# Side-chain swaps in a nanobody directed at a RelE/ParE family toxin

The target was a type II toxin-antitoxin system RelE/ParE family toxin from the Parcubacteria group.

Target sequence: MDKIKKFLRKRTQKEKEILLGILGLLEKREFFGLQIKKLRGTSYYRVRHGRFRIIFWYNKNNDFEVEKIEYRKESTYKDL

Starting nanobody, numbered sequentially along the chain: QVQLQESGGGLEQAGDSLRLSCAASGLTISDYIMGWFRQAPGKEREFVAYIFVPLLATYYTNSVKGRFTISRDNAKNTVYLQMNSLKPEDTAVYYCARNDTGRLSPDESDYAYWGQGTQVTVSS

Predicted starting complex, target first:
């Protein structure tokens, strides 16, 4: 089972639409308005949207790949 | 100590070209969003361009699109603004800034570190 698909199934319809929208933008390399950081010492990037984090990268052929999507229930002193 | 230092400003004639440099010290540019802003006399500071250095993703305000190019040299820890086809309305103090929020945006509230500025004057 695809871990990303499984994560998305557990989301509300509104959350799913937001996340899929962001994934589409990242695939098209349309970054304006997104909150993105390079994860130092790795090939990964992270998009933050509310409590969601999308970890992604572009492979040797420049294809978009999602490593994982996570939900952070509490973040009082991280990424702030 | 973190510093951004702009250089390369000067007096030019309309139609000329000029390249500005922004050298960073005490911080790296290679993982960040870097931006150029400008402030003309009697006006508020306005966004010019940004670059998200790791992906080389750029964005330009409409009035400079096609004439200005933002670029970087990671080995020199420096961002550039190549300004072609200069116009009198490009006259301003140009500021380099580093965006630490990670939001790819023209909003100066996302930029925490600022240089002192370099004057560009374009005569008709």

All structures and binding changes described here came from computational modelling of the interface, not from measurement.

## 1. Y59M and G102V

The mutant combining Y59M in CDR2 with G102V in CDR3 ranked far worse than the starting nanobody. Originally, Tyr59 lay against target Phe32, and Gly102 formed a backbone-to-backbone hydrogen bond with target Ile36. The mutant could not be placed reliably. A side chain at 102 may have crowded the paired backbones, although the loss of the tyrosine ring could also have mattered.

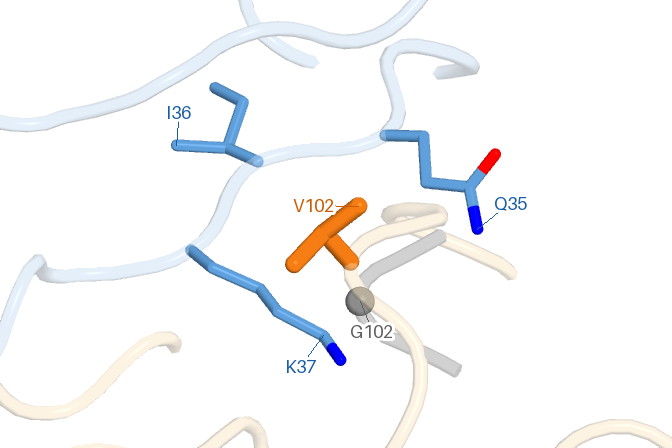
G102V laid onto the earlier pose near Gln35, Ile36 and Lys37, with the old side chain gray, the new one orange and target residues blue. These views use one predicted model apiece and draw its polar contacts as dashes; a bond that most other predictions lack is treated as absent in the text.

## 2. R103L and P106A

Swapping R103L and P106A, both in CDR3, was expected to enhance affinity. Arg103 had only grazed target Gly33, Leu34 and Gln35, whereas leucine settled against Gly33. Ala106 kept the proline's contact with target Phe32. A shorter, nonpolar side chain perhaps fitted this loop more closely than arginine, but neither swap was isolated. This mutant became the parent sequence.

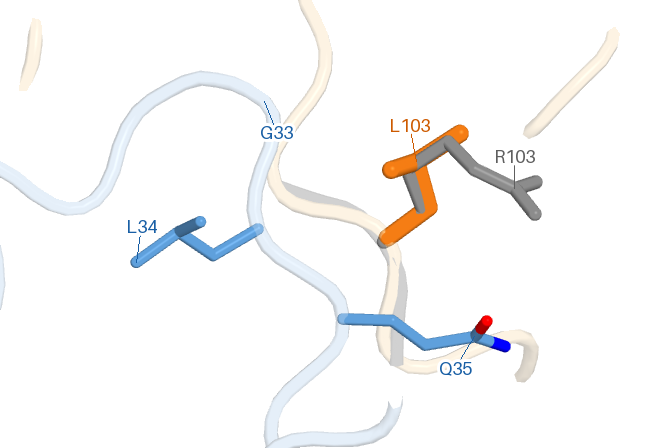
R103L beside target Gly33, Leu34 and Gln35.

## 3. L56I and L104M

With L56I in CDR2 and L104M in CDR3, the nanobody scored above the parent sequence. Neither residue at 56 touched the target consistently. Met104 retained the leucine's contacts with target Phe31 and Ile36 and its backbone hydrogen bonds to Gly33 and Leu34, and additionally reached Phe32. Flexible methionine plausibly filled this hydrophobic patch more fully, though an indirect effect of Ile56 remained possible. Both swaps were carried into the new parent sequence.

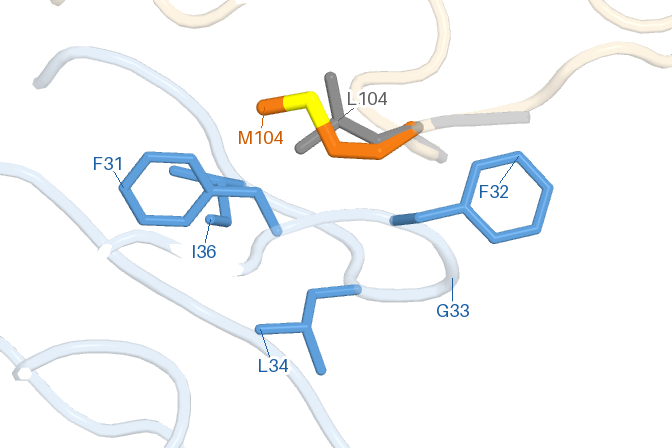
L104M among target Phe31, Phe32, Gly33, Leu34 and Ile36.

## 4. L103P and A106L

The CDR3 swaps L103P and A106L were predicted to make binding much worse. In the parent sequence, Leu103 rested on target Gly33 and Gln35, and Ala106 on Phe32. No dependable complex emerged for the mutant. Proline might have distorted the backbone between the hydrogen-bonded residues 102 and 104, or leucine might have been too bulky at 106.

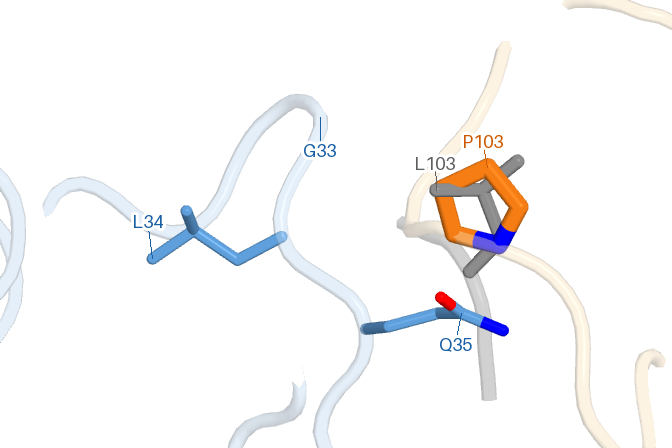
L103P near target Gly33, Leu34 and Gln35.

## 5. L103I and M104Y

A mutant carrying L103I and M104Y in CDR3 scored far below the parent sequence. Its placement was too uncertain to assign contacts. A rigid tyrosine ring may not have fitted where Met104 lay among target Phe31, Phe32 and Ile36, and isoleucine, which branches close to the backbone, may have sat poorly against target Gly33 and Gln35.

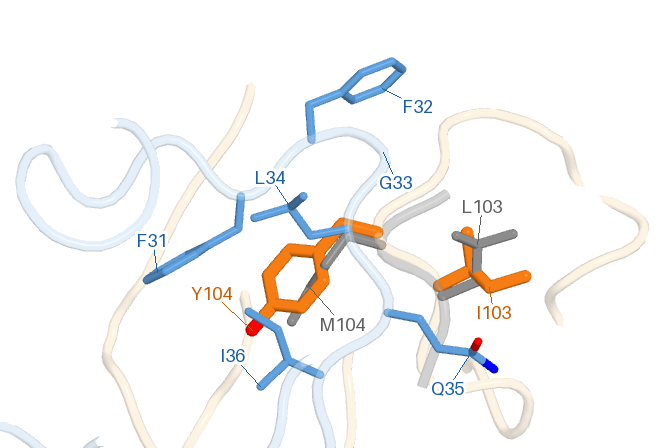
L103I and M104Y alongside the target segment from Phe31 to Ile36.

## 6. L55S and L103Y

Pairing L55S in CDR2 with L103Y in CDR3 was expected to reduce affinity sharply. Leu55 had nestled among target Phe31, Tyr45 and Tyr58, but serine made no lasting contact. Tyr103 touched target Gln35 and no longer Gly33.

The rest of CDR2 also engaged differently: Pro54 lost target Lys38 and Tyr45, while Val53 met Tyr45 and Ile56 met Phe31. Small, polar serine probably could not anchor the loop in this aromatic cluster, although Tyr103 may have shared in the decline.

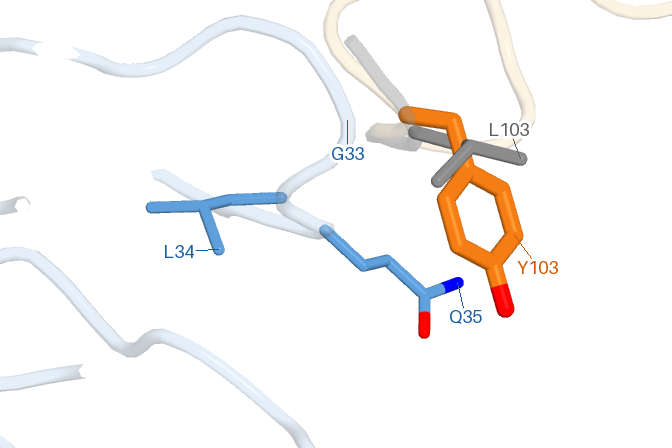
L103Y next to target Gly33, Leu34 and Gln35.

## 7. D31T and Y59L

D31T in CDR1, together with Y59L in CDR2, ranked far below the parent sequence. The mutant had no well-defined position on the target. Asp31 had only brushed target Lys38, whereas Tyr59 had lain against Phe32. Losing that aromatic contact seemed the likelier cause, but threonine also removed a negative charge near the lysine.

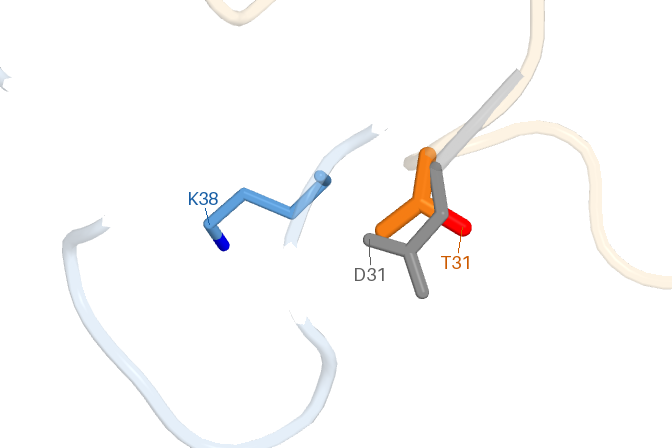
D31T laid onto the earlier pose near target Lys38.

## 8. Y50E and M104I

Predicted binding was essentially unchanged by Y50E in CDR2 and M104I in CDR3. Glu50 kept only a trace of the tyrosine's contact with target Phe32, while Ile104 preserved the methionine's packing and backbone hydrogen bonds.

Elsewhere, Phe52 reached target Lys37, Tyr59 touched Phe31 and hydrogen-bonded to its backbone, and Leu103 lost Gly33. These gains and losses may have cancelled out. The parent sequence was retained.

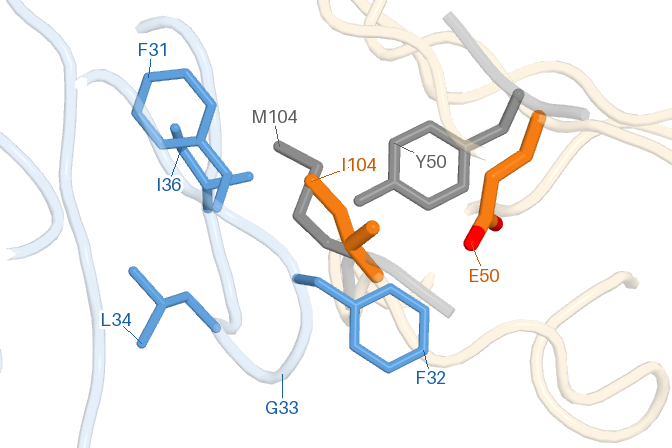
Y50E and M104I with target Phe31, Phe32, Gly33, Leu34 and Ile36.

## 9. L55M and M104L

The nanobody bearing L55M in CDR2 and M104L in CDR3 was predicted to bind far worse. No trustworthy pose was obtained. Leu104 had been compatible with a defined interface in earlier designs, so suspicion fell more on Met55. Though hydrophobic, it may have lacked the branched shape that fitted between target Phe31, Tyr45 and Tyr58.

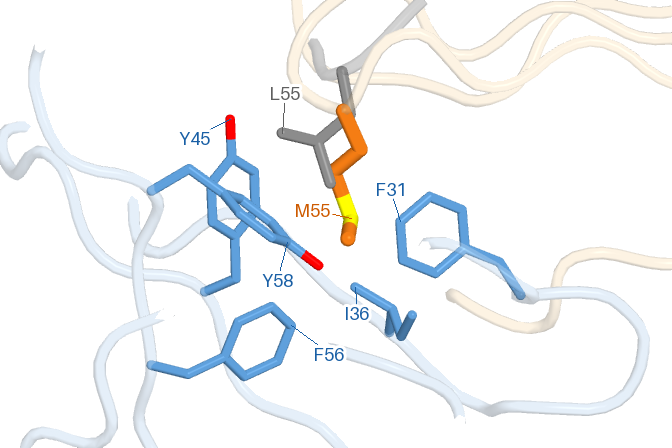
L55M amid target Phe31, Ile36, Tyr45, Phe56 and Tyr58.

## 10. F52Y and L103R

Introducing F52Y in CDR2 and restoring arginine in CDR3 with L103R gave a mutant that ranked worse than the parent sequence. Tyr52 stayed against target Ile36 and Tyr45 and added a hydrogen bond to the Lys38 backbone. Arg103 hydrogen-bonded to target Gln35 but gave up the leucine's packing with Gly33 and Gln35. The new bonds may not have repaid the lost packing and the cost of stripping water from polar groups.

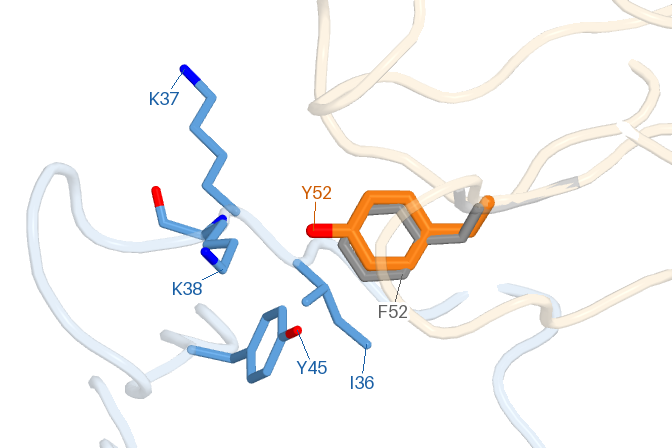
F52Y beside target Ile36, Lys37, Lys38 and Tyr45.

## 11. F52M and G102F

F52M in CDR2 and G102F in CDR3 were expected to cause a large drop in affinity. The modelling did not settle on a complex. One swap removed the ring that had rested on target Ile36 and Tyr45, while the other put a large ring where the nanobody backbone approached Ile36. Either could have disrupted this part of the site.

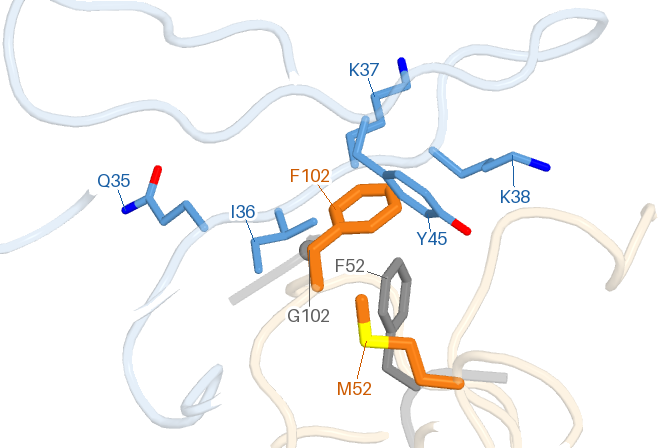
F52M and G102F near target Gln35, Ile36, Lys37, Lys38 and Tyr45.

## 12. M104L and A106P

Reverting two CDR3 residues through M104L and A106P produced a mutant that scored below the parent sequence. Pro106 touched target Phe32, as alanine had. Leu104 kept its backbone hydrogen bonds and its packing with target Phe31 and Ile36, but no longer reached Phe32. This mirrored mutant 3 and supported a benefit from methionine, without excluding one from Ala106.

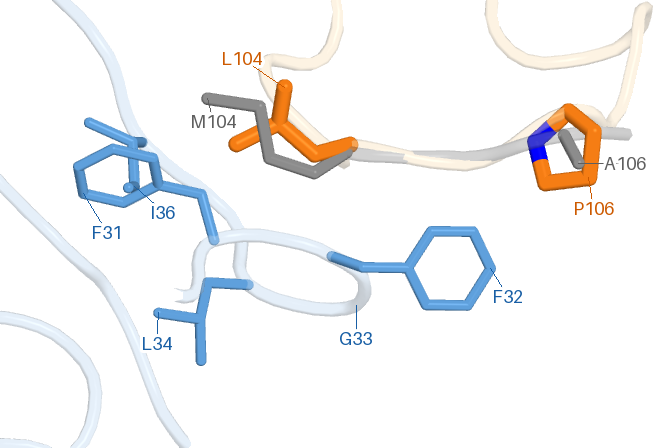
M104L and A106P with target Phe31, Phe32, Gly33, Leu34 and Ile36.

## 13. F52L and G102N

The combination of F52L in CDR2 and G102N in CDR3 ranked much worse than the parent sequence. Its binding mode was unresolved. Leucine offered no flat ring for target Ile36 and Tyr45, and even the modest, polar asparagine may have obstructed the backbone pairing that Gly102 made with Ile36.

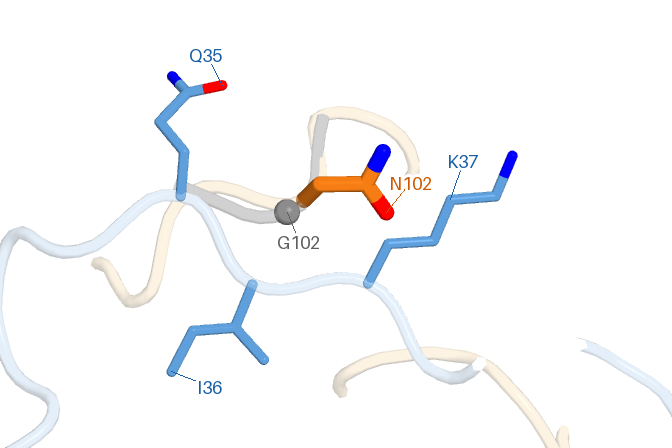
G102N close to target Gln35, Ile36 and Lys37.

## 14. P54L and L55I

Adjacent CDR2 swaps, P54L and L55I, left the nanobody scoring far below the parent sequence. No convincing placement was found. Pro54 had lain against target Lys38 and Tyr45, and its ring probably helped position Leu55 among Phe31, Tyr45 and Tyr58. Both replacements were nonpolar, suggesting that loop geometry or side-chain shape mattered beyond hydrophobicity.

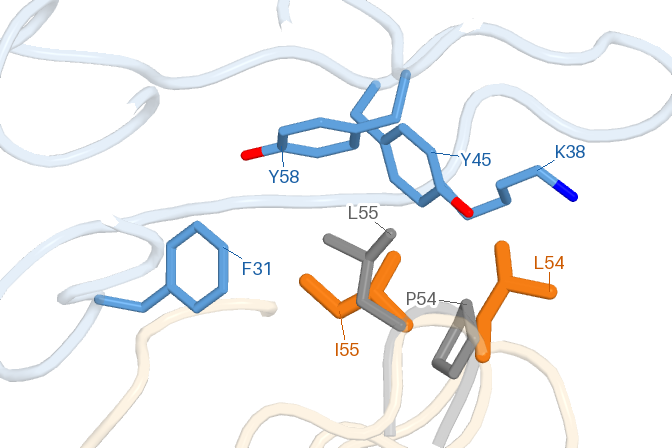
P54L and L55I laid onto the earlier pose near target Phe31, Lys38, Tyr45 and Tyr58.

## 15. Y50F and M104I

Y50F in CDR2, combined with M104I in CDR3, was predicted to bind much worse than the parent sequence. Phe50 still met target Phe32. Ile104 kept its backbone hydrogen bonds and its contacts with target Phe31 and Phe32, but lost Ile36. Tyr59 gained hydrogen bonds to the target backbone at Phe31 and Phe32.

Mutant 8 differed only in having glutamate at 50, so phenylalanine was the poorer choice alongside Ile104. The contacts did not readily explain so large a gap.

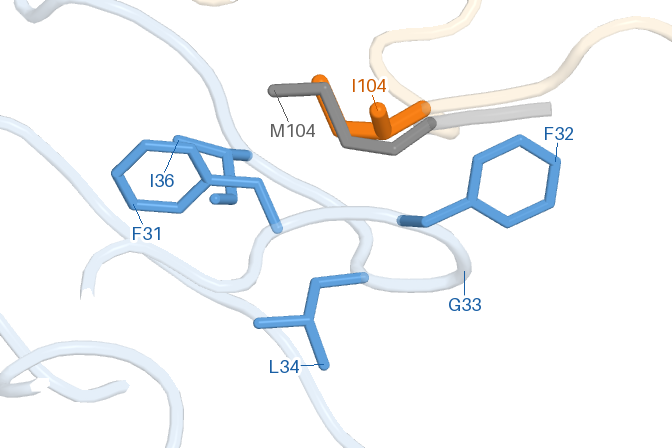
M104I among target Phe31, Phe32, Gly33, Leu34 and Ile36.

## 16. G102L and S105I

A steep reduction in affinity was expected from the CDR3 swaps G102L and S105I. Ser105 had scarcely met target Phe32, Gly102 had paired with the Ile36 backbone, and the mutant yielded no credible pose. Valine, phenylalanine, asparagine and leucine at 102 had all accompanied this result, suggesting a need for glycine's small size or flexibility, though each came with a second swap.

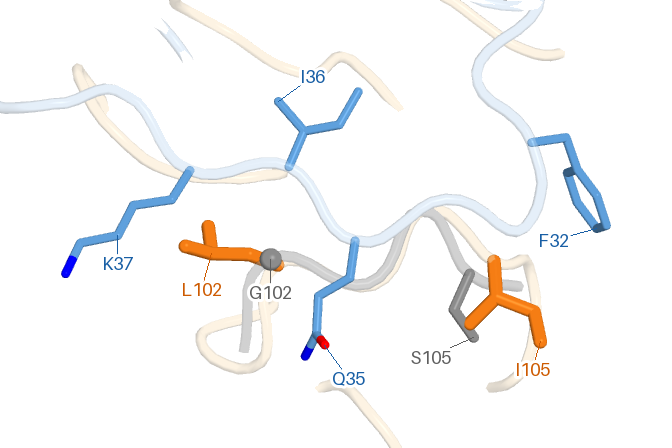
G102L and S105I near target Phe32, Gln35, Ile36 and Lys37.

## 17. L103G and M104L

With L103G and M104L in CDR3, the mutant ranked far worse than the parent sequence. It could not be positioned with confidence. Glycine removed the side chain that had rested on target Gly33 and Gln35 and may have loosened the loop. Since Leu104 had retained a defined interface in mutant 12, Gly103 seemed the larger problem.

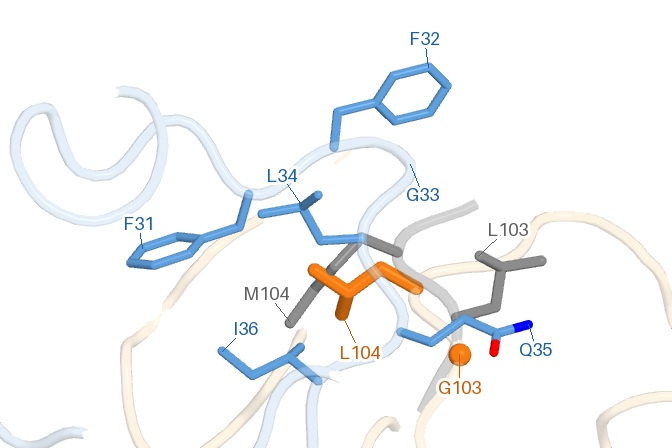
L103G and M104L along the target segment from Phe31 to Ile36.

## 18. F52P and L55G

The CDR2 pair F52P and L55G scored far below the parent sequence. No reliable complex was predicted. The swaps removed the ring facing target Ile36 and Tyr45 and the leucine facing Phe31, Tyr45 and Tyr58. They probably stripped away much of the loop's hydrophobic surface and may also have altered its backbone.

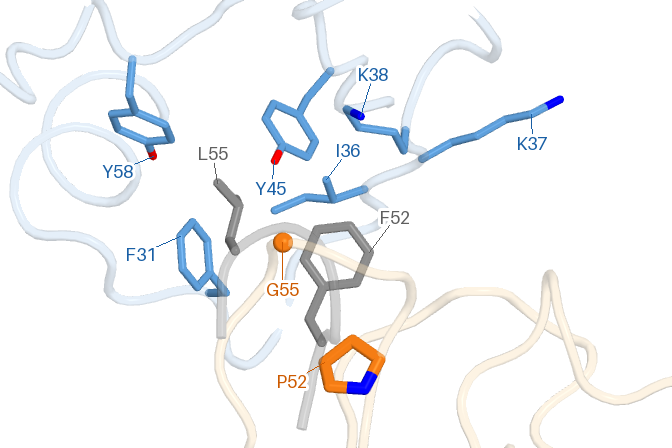
F52P and L55G with target Phe31, Ile36, Lys37, Lys38, Tyr45 and Tyr58.

## The resulting design

The best design overall was mutant 3, which carried L56I, R103L, L104M and P106A. It ranked far better than the starting nanobody, and its predicted interface was of moderate confidence.

Final sequence: QVQLQESGGGLEQAGDSLRLSCAASGLTISDYIMGWFRQAPGKEREFVAYIFVPLIATYYTNSVKGRFTISRDNAKNTVYLQMNSLKPEDTAVYYCARNDTGLMSADESDYAYWGQGTQVTVSS

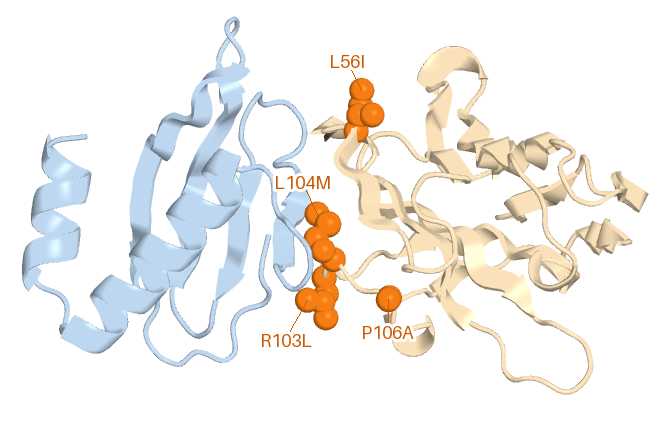
The whole final complex, with the target pale blue, the nanobody pale orange and side chains that differ from the start as orange spheres.

## What the target asked of a binder

The predictions favored a hydrophobic interface held in register by backbone hydrogen bonds, although paired swaps left most single-residue preferences as inferences. In CDR3, the backbones of Thr101, Gly102 and Met104 bonded to the target stretch from Gly33 to Ile36. The preferred residues were glycine at 102, leucine at 103, and flexible methionine at 104 to span target Phe31, Phe32 and Ile36. Small alanine sufficed at 106.

In CDR2, the predictions favored an aromatic Phe52 against target Ile36 and Tyr45, rigid Pro54 against Lys38 and Tyr45, and branched Leu55 among Phe31, Tyr45 and Tyr58. Ala57 touched target Phe31, while Tyr59 and Tyr50 covered Phe32. The ring at 50 appeared dispensable, since glutamate was tolerated alongside Ile104.

The predictions argued against any side chain at 102, proline or glycine at 103, tyrosine at 104, phenylalanine at 50 together with Ile104, replacing Pro54 or Leu55, and removing the ring at 52 or 59. No mutant that gained hydrogen bonds ranked above the parent sequence, so close nonpolar fit appeared the better guide.